# Design review: a minibinder against a DUF4369 protein

The target is a DUF4369 domain-containing protein from Bacteroidota.

Target sequence: MKQYIAIPILAIFALSSCVEKESKIRVQNMLPKALVKNVEWGGIPISSQILPGQTSGTIIVYEDEPYYDIKLPASKPVKFYISLNGDLVYLQTKASFQLNEDDDLTIVIADTTQVFNPLLEKSFSIRNLLKNEPK

Starting 80-residue binder: SINLSPEDKAAAEAFKKAAKELKEAAALGESEEKLEKMGEKVRSYAEQVKFEKVRNRLLELLSRMLDFIFSEIEIAKQLQ

Structure prediction before any mutation:
Amino acid sequence: MKQYIAIPILAIFALSSCVEKESKIRVQNMLPKALVKNVEWGGIPISSQILPGQTSGTIIVYEDEPYYDIKLPASKPVKFYISLNGDLVYLQTKASFQLNEDDDLTIVIADTTQVFNPLLEKSFSIRNLLKNEPK
Amino acid sequence: SINLSPEDKAAAEAFKKAAKELKEAAALGESEEKLEKMGEKVRSYAEQVKFEKVRNRLLELLSRMLDFIFSEIEIAKQLQ
Repeated sequence: MKQYIAIPILAIFALSSCVEKESKIRVQNMLPKALVKNVEWGGIPISSQILPGQTSGTIIVYEDEPYYDIKLPASKPVKFYISLNGDLVYLQTKASFQLNEDDDLTIVIADTTQVFNPLLEKSFSIRNLLKNEPK
Repeated sequence: SINLSPEDKAAAEAFKKAAKELKEAAALGESEEKLEKMGEKVRSYAEQVKFEKVRNRLLELLSRMLDFIFSEIEIAKQLQ
């Protein structure tokens, strides 16, 4: 019983598991007044623009991404510009975000997000930029 | 992973190399005309992939990369 029935069932399941696994990533801009521009995760472009309060389209990442030198699981920072009152600031998150195989990840950019300008190497929160808005 | 033919794997690798060259050319400040021509070359490699799902994926990746490149050029113009 076990040896006959199990073989056909395993063959069916094996065919089903040949489907390439898809990991999903997106970025949510929770900043109330600032645009997020050219946001990327680990060199993978996510969106050229995310309006305040909006979420990017979903990007499908494969285990062995042929365009970028990324193999999942991977843990990478997010880089982006923030646009506030016409001023542009280039930022990188202090934290890295891990994407596993079959993951569905939403990365949130908020005023509490710890960031640094890659040229300056000192981290701070986006909230500090918002507090320095011109009066 | 998907069982891509050797021809499709070769096209995807050519896409990767050409896309890297395009990204590097953009970083060096090459002309928009040259960047557009390089983008068409990258597109041609993506279109060589027979497996539709992978071909569409590469075309979507290229579209986003081109959006980034030309958005970066526009950002640079605003900062001057």

The target site combines strand residues, including Pro45, Tyr62, Tyr81 and Leu88, with loops carrying Asn38 and Glu65 through Tyr68. The binder meets it with helices 1 and 3.

All structures are computer models, and the binding effects are predicted from them rather than measured. Each variant makes substitutions in the template, the best binder so far.

## Variant 1

Binding after alanine 12 to glutamate and arginine 64 to valine is predicted to be stronger. On helix 3, Val64 stays against target Pro45 and Ile59 without arginine's backbone hydrogen bond, suggesting that nonpolar contact suffices here. Glu12, on helix 1, has no lasting partner, while binder Lys23 and Leu61 newly engage target Tyr67. This becomes the template.

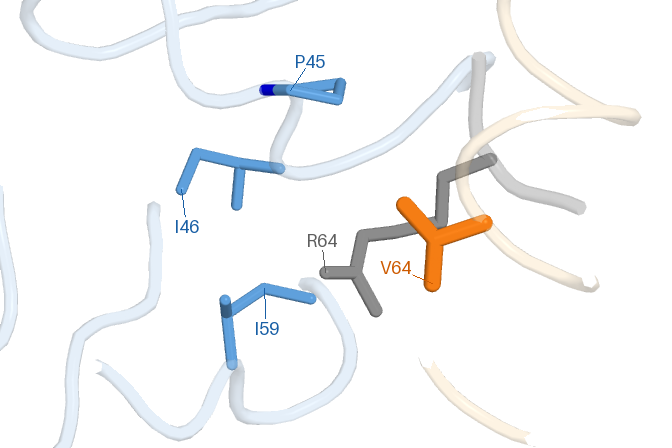
Arginine 64 to valine beside target Pro45 and Ile59, with the old side chain gray, the new one orange and target residues blue. The close-ups each come from a single predicted structure, whose polar contacts are dashed; a bond that most other predictions lack is treated as absent in the text.

## Variant 2

The predicted affinity conferred by lysine 23 to tyrosine and isoleucine 75 to arginine trails the template's by far. In the template, Lys23 bonds to the backbone of target Tyr67, and Ile75 nestles among target Lys37, Asn38, Tyr81 and Leu88. Arginine may suit that partly nonpolar, positively charged patch poorly, but the variant yields no reliable structure to check.

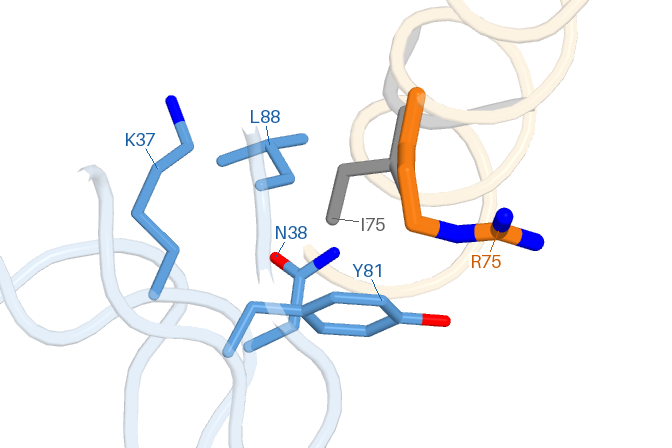
Isoleucine 75 to arginine, with target Lys37, Asn38, Tyr81 and Leu88.

## Variant 3

With the template as the baseline, valine 64 to phenylalanine and serine 71 to glutamine sharply lower computed affinity. Both enlarge small helix 3 residues, one against target Pro45 and Ile59, the other bonded to target Asn38. Crowding is plausible, though the binder cannot be placed with confidence.

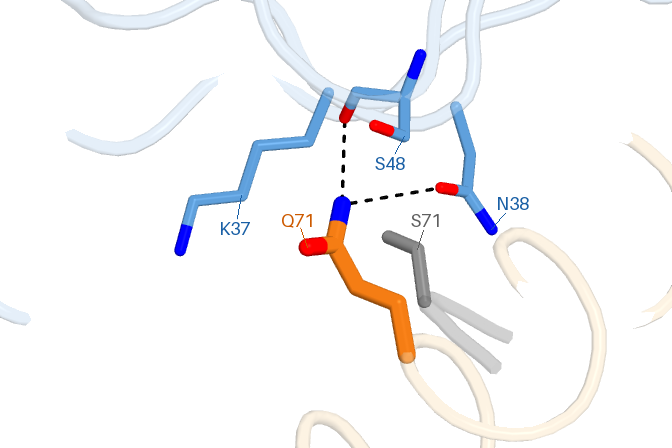
Serine 71 to glutamine, with target Lys37, Asn38 and Ser48.

## Variant 4

Relative to the template, leucine 61 to lysine and valine 64 to alanine make a poorer predicted binder. Lys61 leaves target Tyr67 for Tyr62, a backbone bond to target Ile60 and a salt bridge with target Glu65. Ala64 scarcely reaches target Pro45. The new polar contacts apparently do not repay the lost packing.

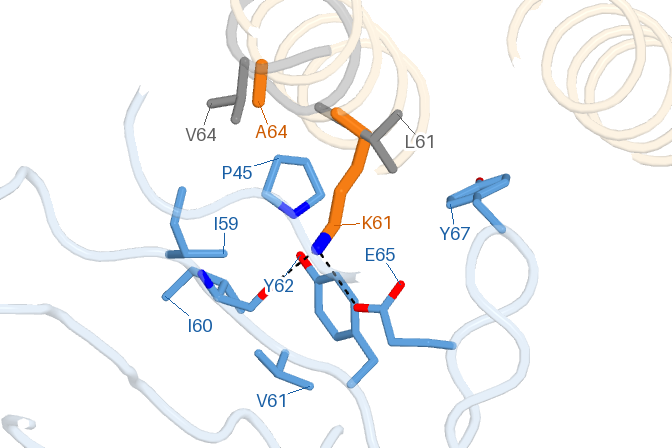
Leucine 61 to lysine and valine 64 to alanine, with target Pro45, Tyr62, Glu65 and Tyr67.

## Variant 5

One would expect the variant with phenylalanine 15 to lysine and arginine 57 to isoleucine to bind far more weakly than the template. It removes a ring that rests on target Tyr67 and an arginine that lies against target Tyr62 and pairs with target Glu65. Either loss could matter, and no dependable model shows what replaces them.

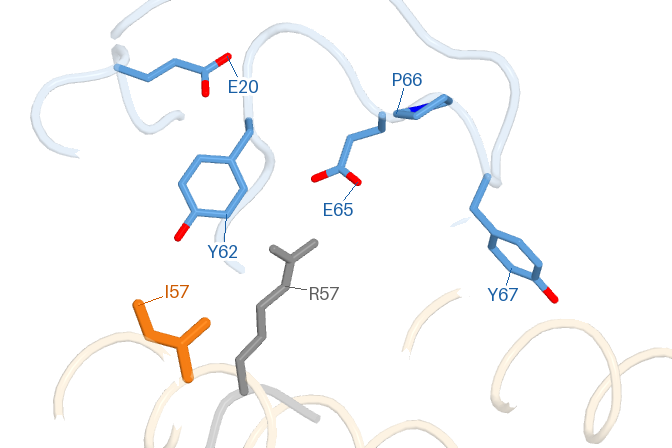
Arginine 57 to isoleucine, with target Tyr62, Glu65 and Tyr67.

## Variant 6

Valine 64 to isoleucine with glutamate 72 to aspartate seems to diminish predicted affinity greatly. Yet Ile64 still meets target Pro45 and Ile59, and Asp72 still bonds to target Asn38. The contacts do not explain the loss.

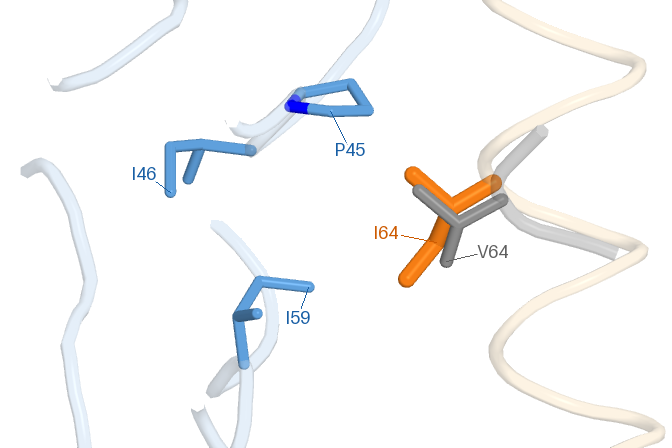
Valine 64 to isoleucine, with target Pro45, Ile46 and Ile59.

## Variant 7

Modelled binding after lysine 16 to alanine, lysine 23 to leucine and leucine 58 to phenylalanine is about the same. Ala16 retains contact with target Tyr67, which Phe58 only grazes. Leu23 trades a backbone hydrogen bond for packing against target Tyr68. Neither lysine appears essential in this combination, and the template stands.

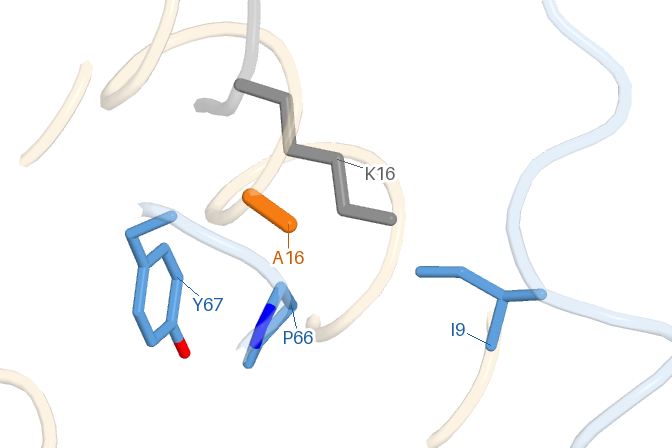
Lysine 16 to alanine, with target Pro66 and Tyr67.

## Variant 8

The computed affinity conferred by arginine 57 to asparagine, glutamate 72 to glutamine and isoleucine 75 to valine falls far below the template's. Asn57 loses the salt bridge to target Glu65, and the shorter Val75 keeps only target Tyr81 and Leu88. Target Asn38 loses its hydrogen bonds to binder residue 72 and the binder's Phe68 backbone. Helix 3 probably loosens at both ends of its contact.

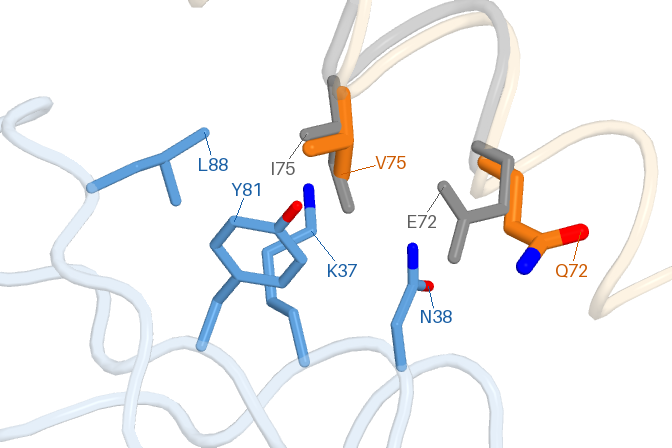
Isoleucine 75 to valine and glutamate 72 to glutamine, with target Lys37, Asn38, Tyr81 and Leu88.

## Variant 9

Against the template, lysine 37 to alanine and leucine 61 to isoleucine raise predicted affinity. Ile61 reaches target Tyr68 as well as Tyr67, so its branching may fit this aromatic loop better. Binder position 37, on helix 2, has no stable target contact before or after.

Binder Glu12 gains a hydrogen bond to target Tyr67, and binder Arg57 gains one to the target's Ile60 backbone. Binder Lys23 loses its bond, and Val64 parts from target Ile59. Both substitutions are carried forward.

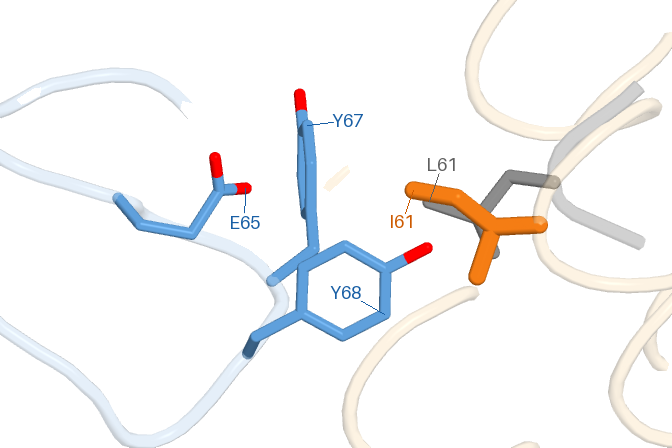
Leucine 61 to isoleucine, with target Glu65, Tyr67 and Tyr68.

## Variant 10

Relative to the template, glutamate 12 to glutamine and serine 71 to aspartate make a much poorer predicted binder. Gln12 lets go of target Tyr67, and Asp71 exchanges the hydrogen bond to target Asn38 for a salt bridge with target Lys37. That charge pair seems inadequate compensation.

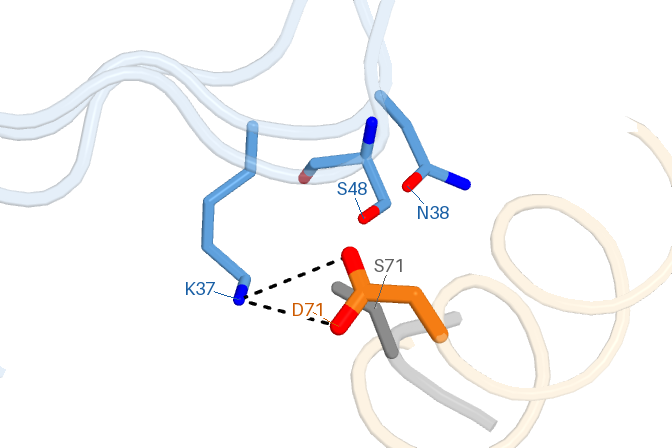
Serine 71 to aspartate, with target Lys37, Asn38 and Ser48.

## Variant 11

One would expect phenylalanine 15 to tryptophan, lysine 16 to isoleucine and methionine 65 to glutamine to give tighter binding than the template. Trp15 rests on target Tyr67, which the template's Phe15 no longer holds, and Ile16 covers target Pro66 as well as Tyr67. Binder position 65 has no lasting contact either way, while Lys23 gains a bond to the target's Gly43 backbone. Broader nonpolar cover of the loop likely helps, though no substitution is tested alone. This becomes the template.

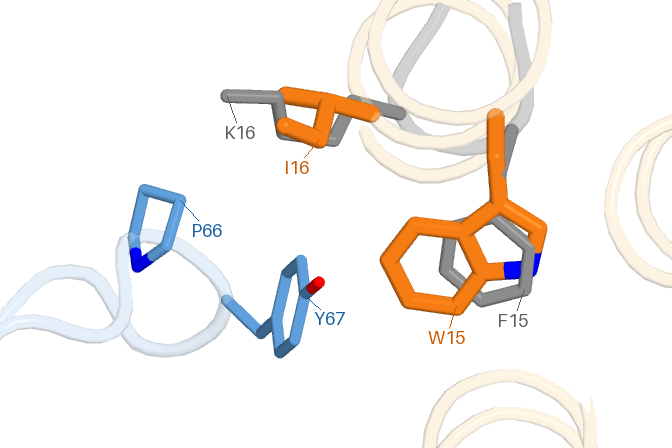
Lysine 16 to isoleucine and phenylalanine 15 to tryptophan, with target Pro66 and Tyr67.

## Variant 12

Alanine 19 to arginine with glutamine 78 to glutamate seems to leave computed affinity intact. Arg19 gains a bond to the target's Tyr67 backbone as binder Lys23 loses its own to target Gly43, perhaps an even trade. Glu78 touches target Leu88 as glutamine does. Neither substitution is kept.

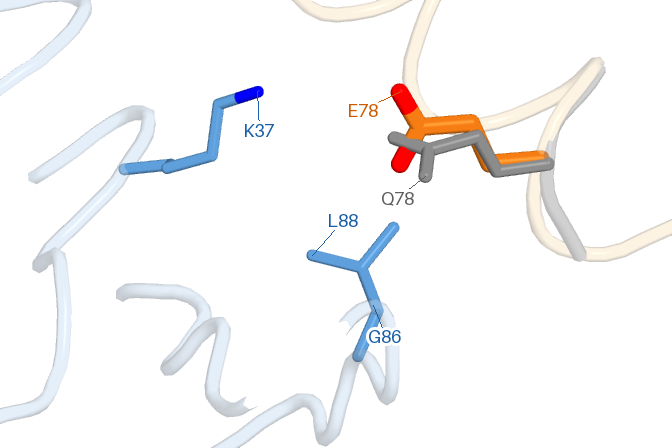
Glutamine 78 to glutamate, with target Lys37, Gly86 and Leu88.

## Variant 13

Predicted binding after isoleucine 61 to glutamate and leucine 79 to lysine is far weaker. Glu61 gives up target Tyr67 and Tyr68 and sits near target Glu65, where repulsion is likely. Lys79 only brushes target Leu88, against which leucine packs. Both positions appear to prefer nonpolar side chains.

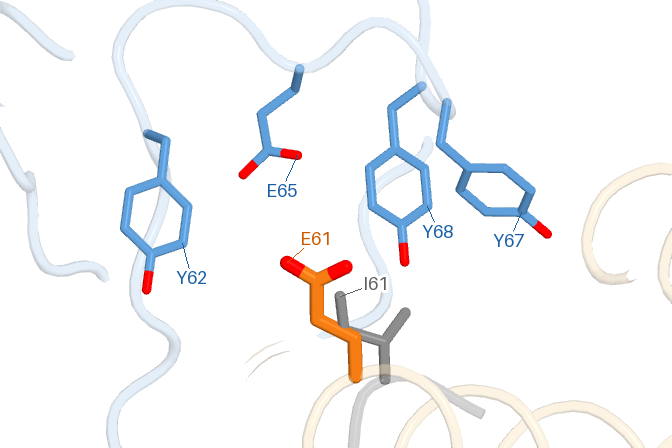
Isoleucine 61 to glutamate, with target Glu65, Tyr67 and Tyr68.

## Variant 14

The modelled affinity conferred by leucine 58 to glutamine and phenylalanine 68 to histidine trails the template's by a wide margin. Gln58 loses target Tyr67. His68 keeps target Asn38 and Pro45 but drops target Val39 and Glu40. The binder shifts, and its Glu12 and Ile16 also leave target Tyr67, suggesting that the polar replacements anchor it less well.

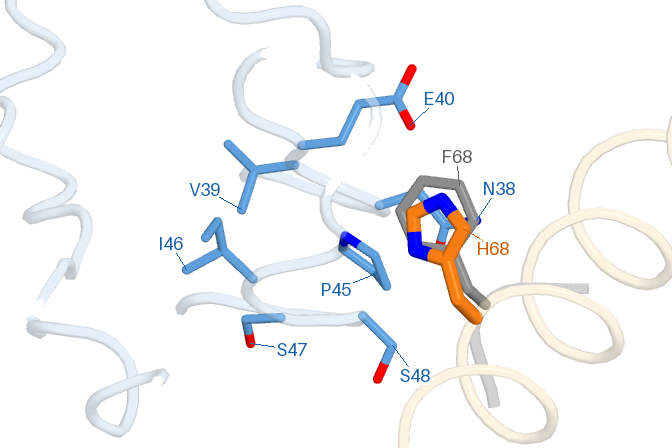
Phenylalanine 68 to histidine, with target Asn38, Val39, Glu40 and Pro45.

## Variant 15

With the template as the baseline, leucine 58 to isoleucine and leucine 79 to glycine lower predicted affinity. Ile58 preserves contact with target Tyr67, but Gly79 has no side chain to offer target Leu88. That gap, or glycine's poor helix propensity, may account for the decline.

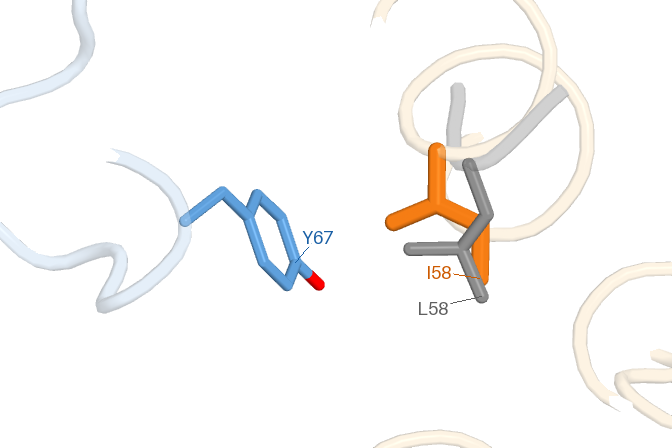
Leucine 58 to isoleucine, with target Tyr67.

## Variant 16

Relative to the template, valine 54 to isoleucine, serine 71 to histidine and isoleucine 75 to methionine make a far poorer predicted binder. Ile54 still only skims target Tyr67, Met75 keeps isoleucine's partners, and His71 retains the bond to target Asn38 while adding target Lys37 and Ser48. These contacts leave the decline unexplained.

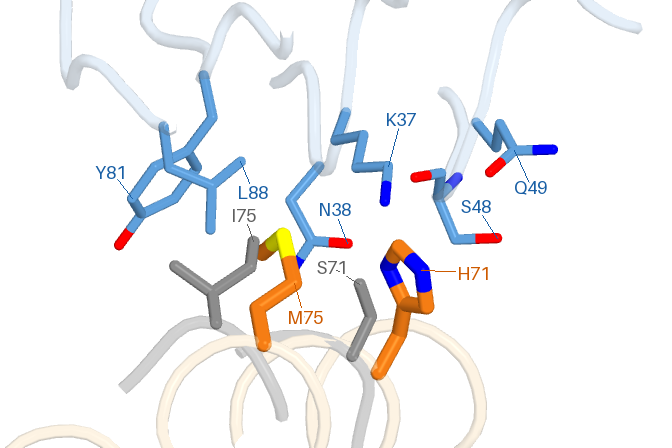
Isoleucine 75 to methionine and serine 71 to histidine, with target Lys37, Asn38, Ser48, Tyr81 and Leu88.

## Variant 17

One would expect the variant with isoleucine 16 to valine and glutamine 78 to arginine to bind about as tightly as the template. Val16 loses target Pro66 but holds target Tyr67, and Arg78 maintains contact with target Leu88, presumably through its aliphatic stem. The template is unchanged.

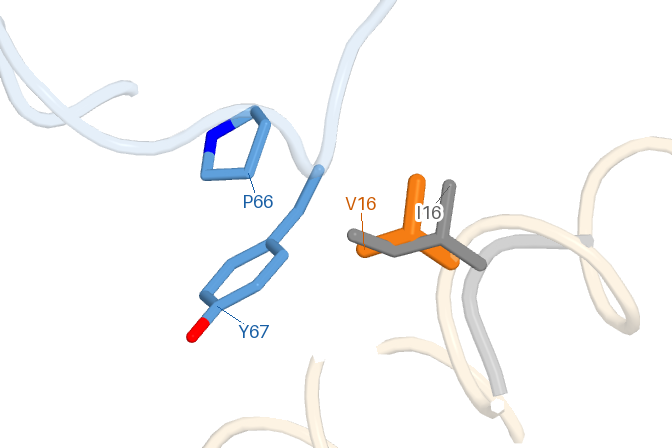
Isoleucine 16 to valine, with target Pro66 and Tyr67.

## What this target wants

Variant 11 is the best design overall, predicted to bind far better than the start. It combines the substitutions of variants 1, 9 and 11.

Final sequence: SINLSPEDKAAEEAWIKAAKELKEAAALGESEEKLEAMGEKVRSYAEQVKFEKVRNRLLEILSVQLDFIFSEIEIAKQLQ

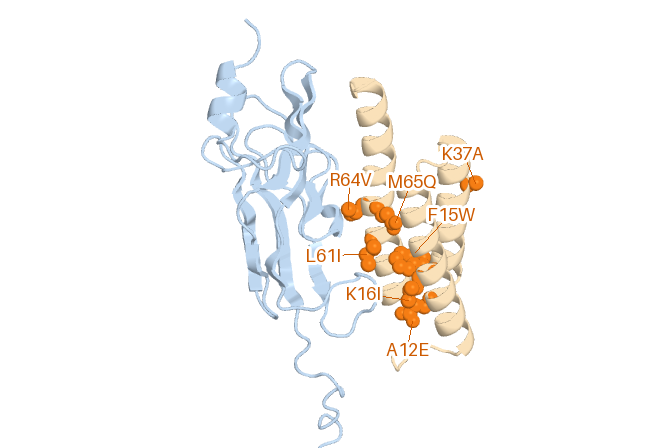
The final complex, with the target pale blue, the binder pale orange and side chains that differ from the start as orange spheres.

The predictions favor surrounding target Tyr67 and its loop with nonpolar binder side chains: Trp15, Ile16, Leu58 and Ile61. At the rim, binder Glu12 hydrogen-bonds to that tyrosine and binder Arg57 pairs with target Glu65.

Further along helix 3, they favor a compact Val64 on target Pro45 and an aromatic Phe68 across target Asn38 to Glu40. A small Ser71 and a long, acidic Glu72 supply hydrogen bonds to target Asn38, while aliphatic Ile75 and Leu79 cover the patch around target Leu88. Binder positions 16 and 78 appear tolerant, the latter accepting either charge.

The predictions disfavor charge at binder positions 15, 61, 75 and 79, polar replacements at 58 and 68, extra bulk at 71, and resizing Val64 or replacing Arg57 or Glu72. Every variant combines substitutions, so each of these preferences remains an inference.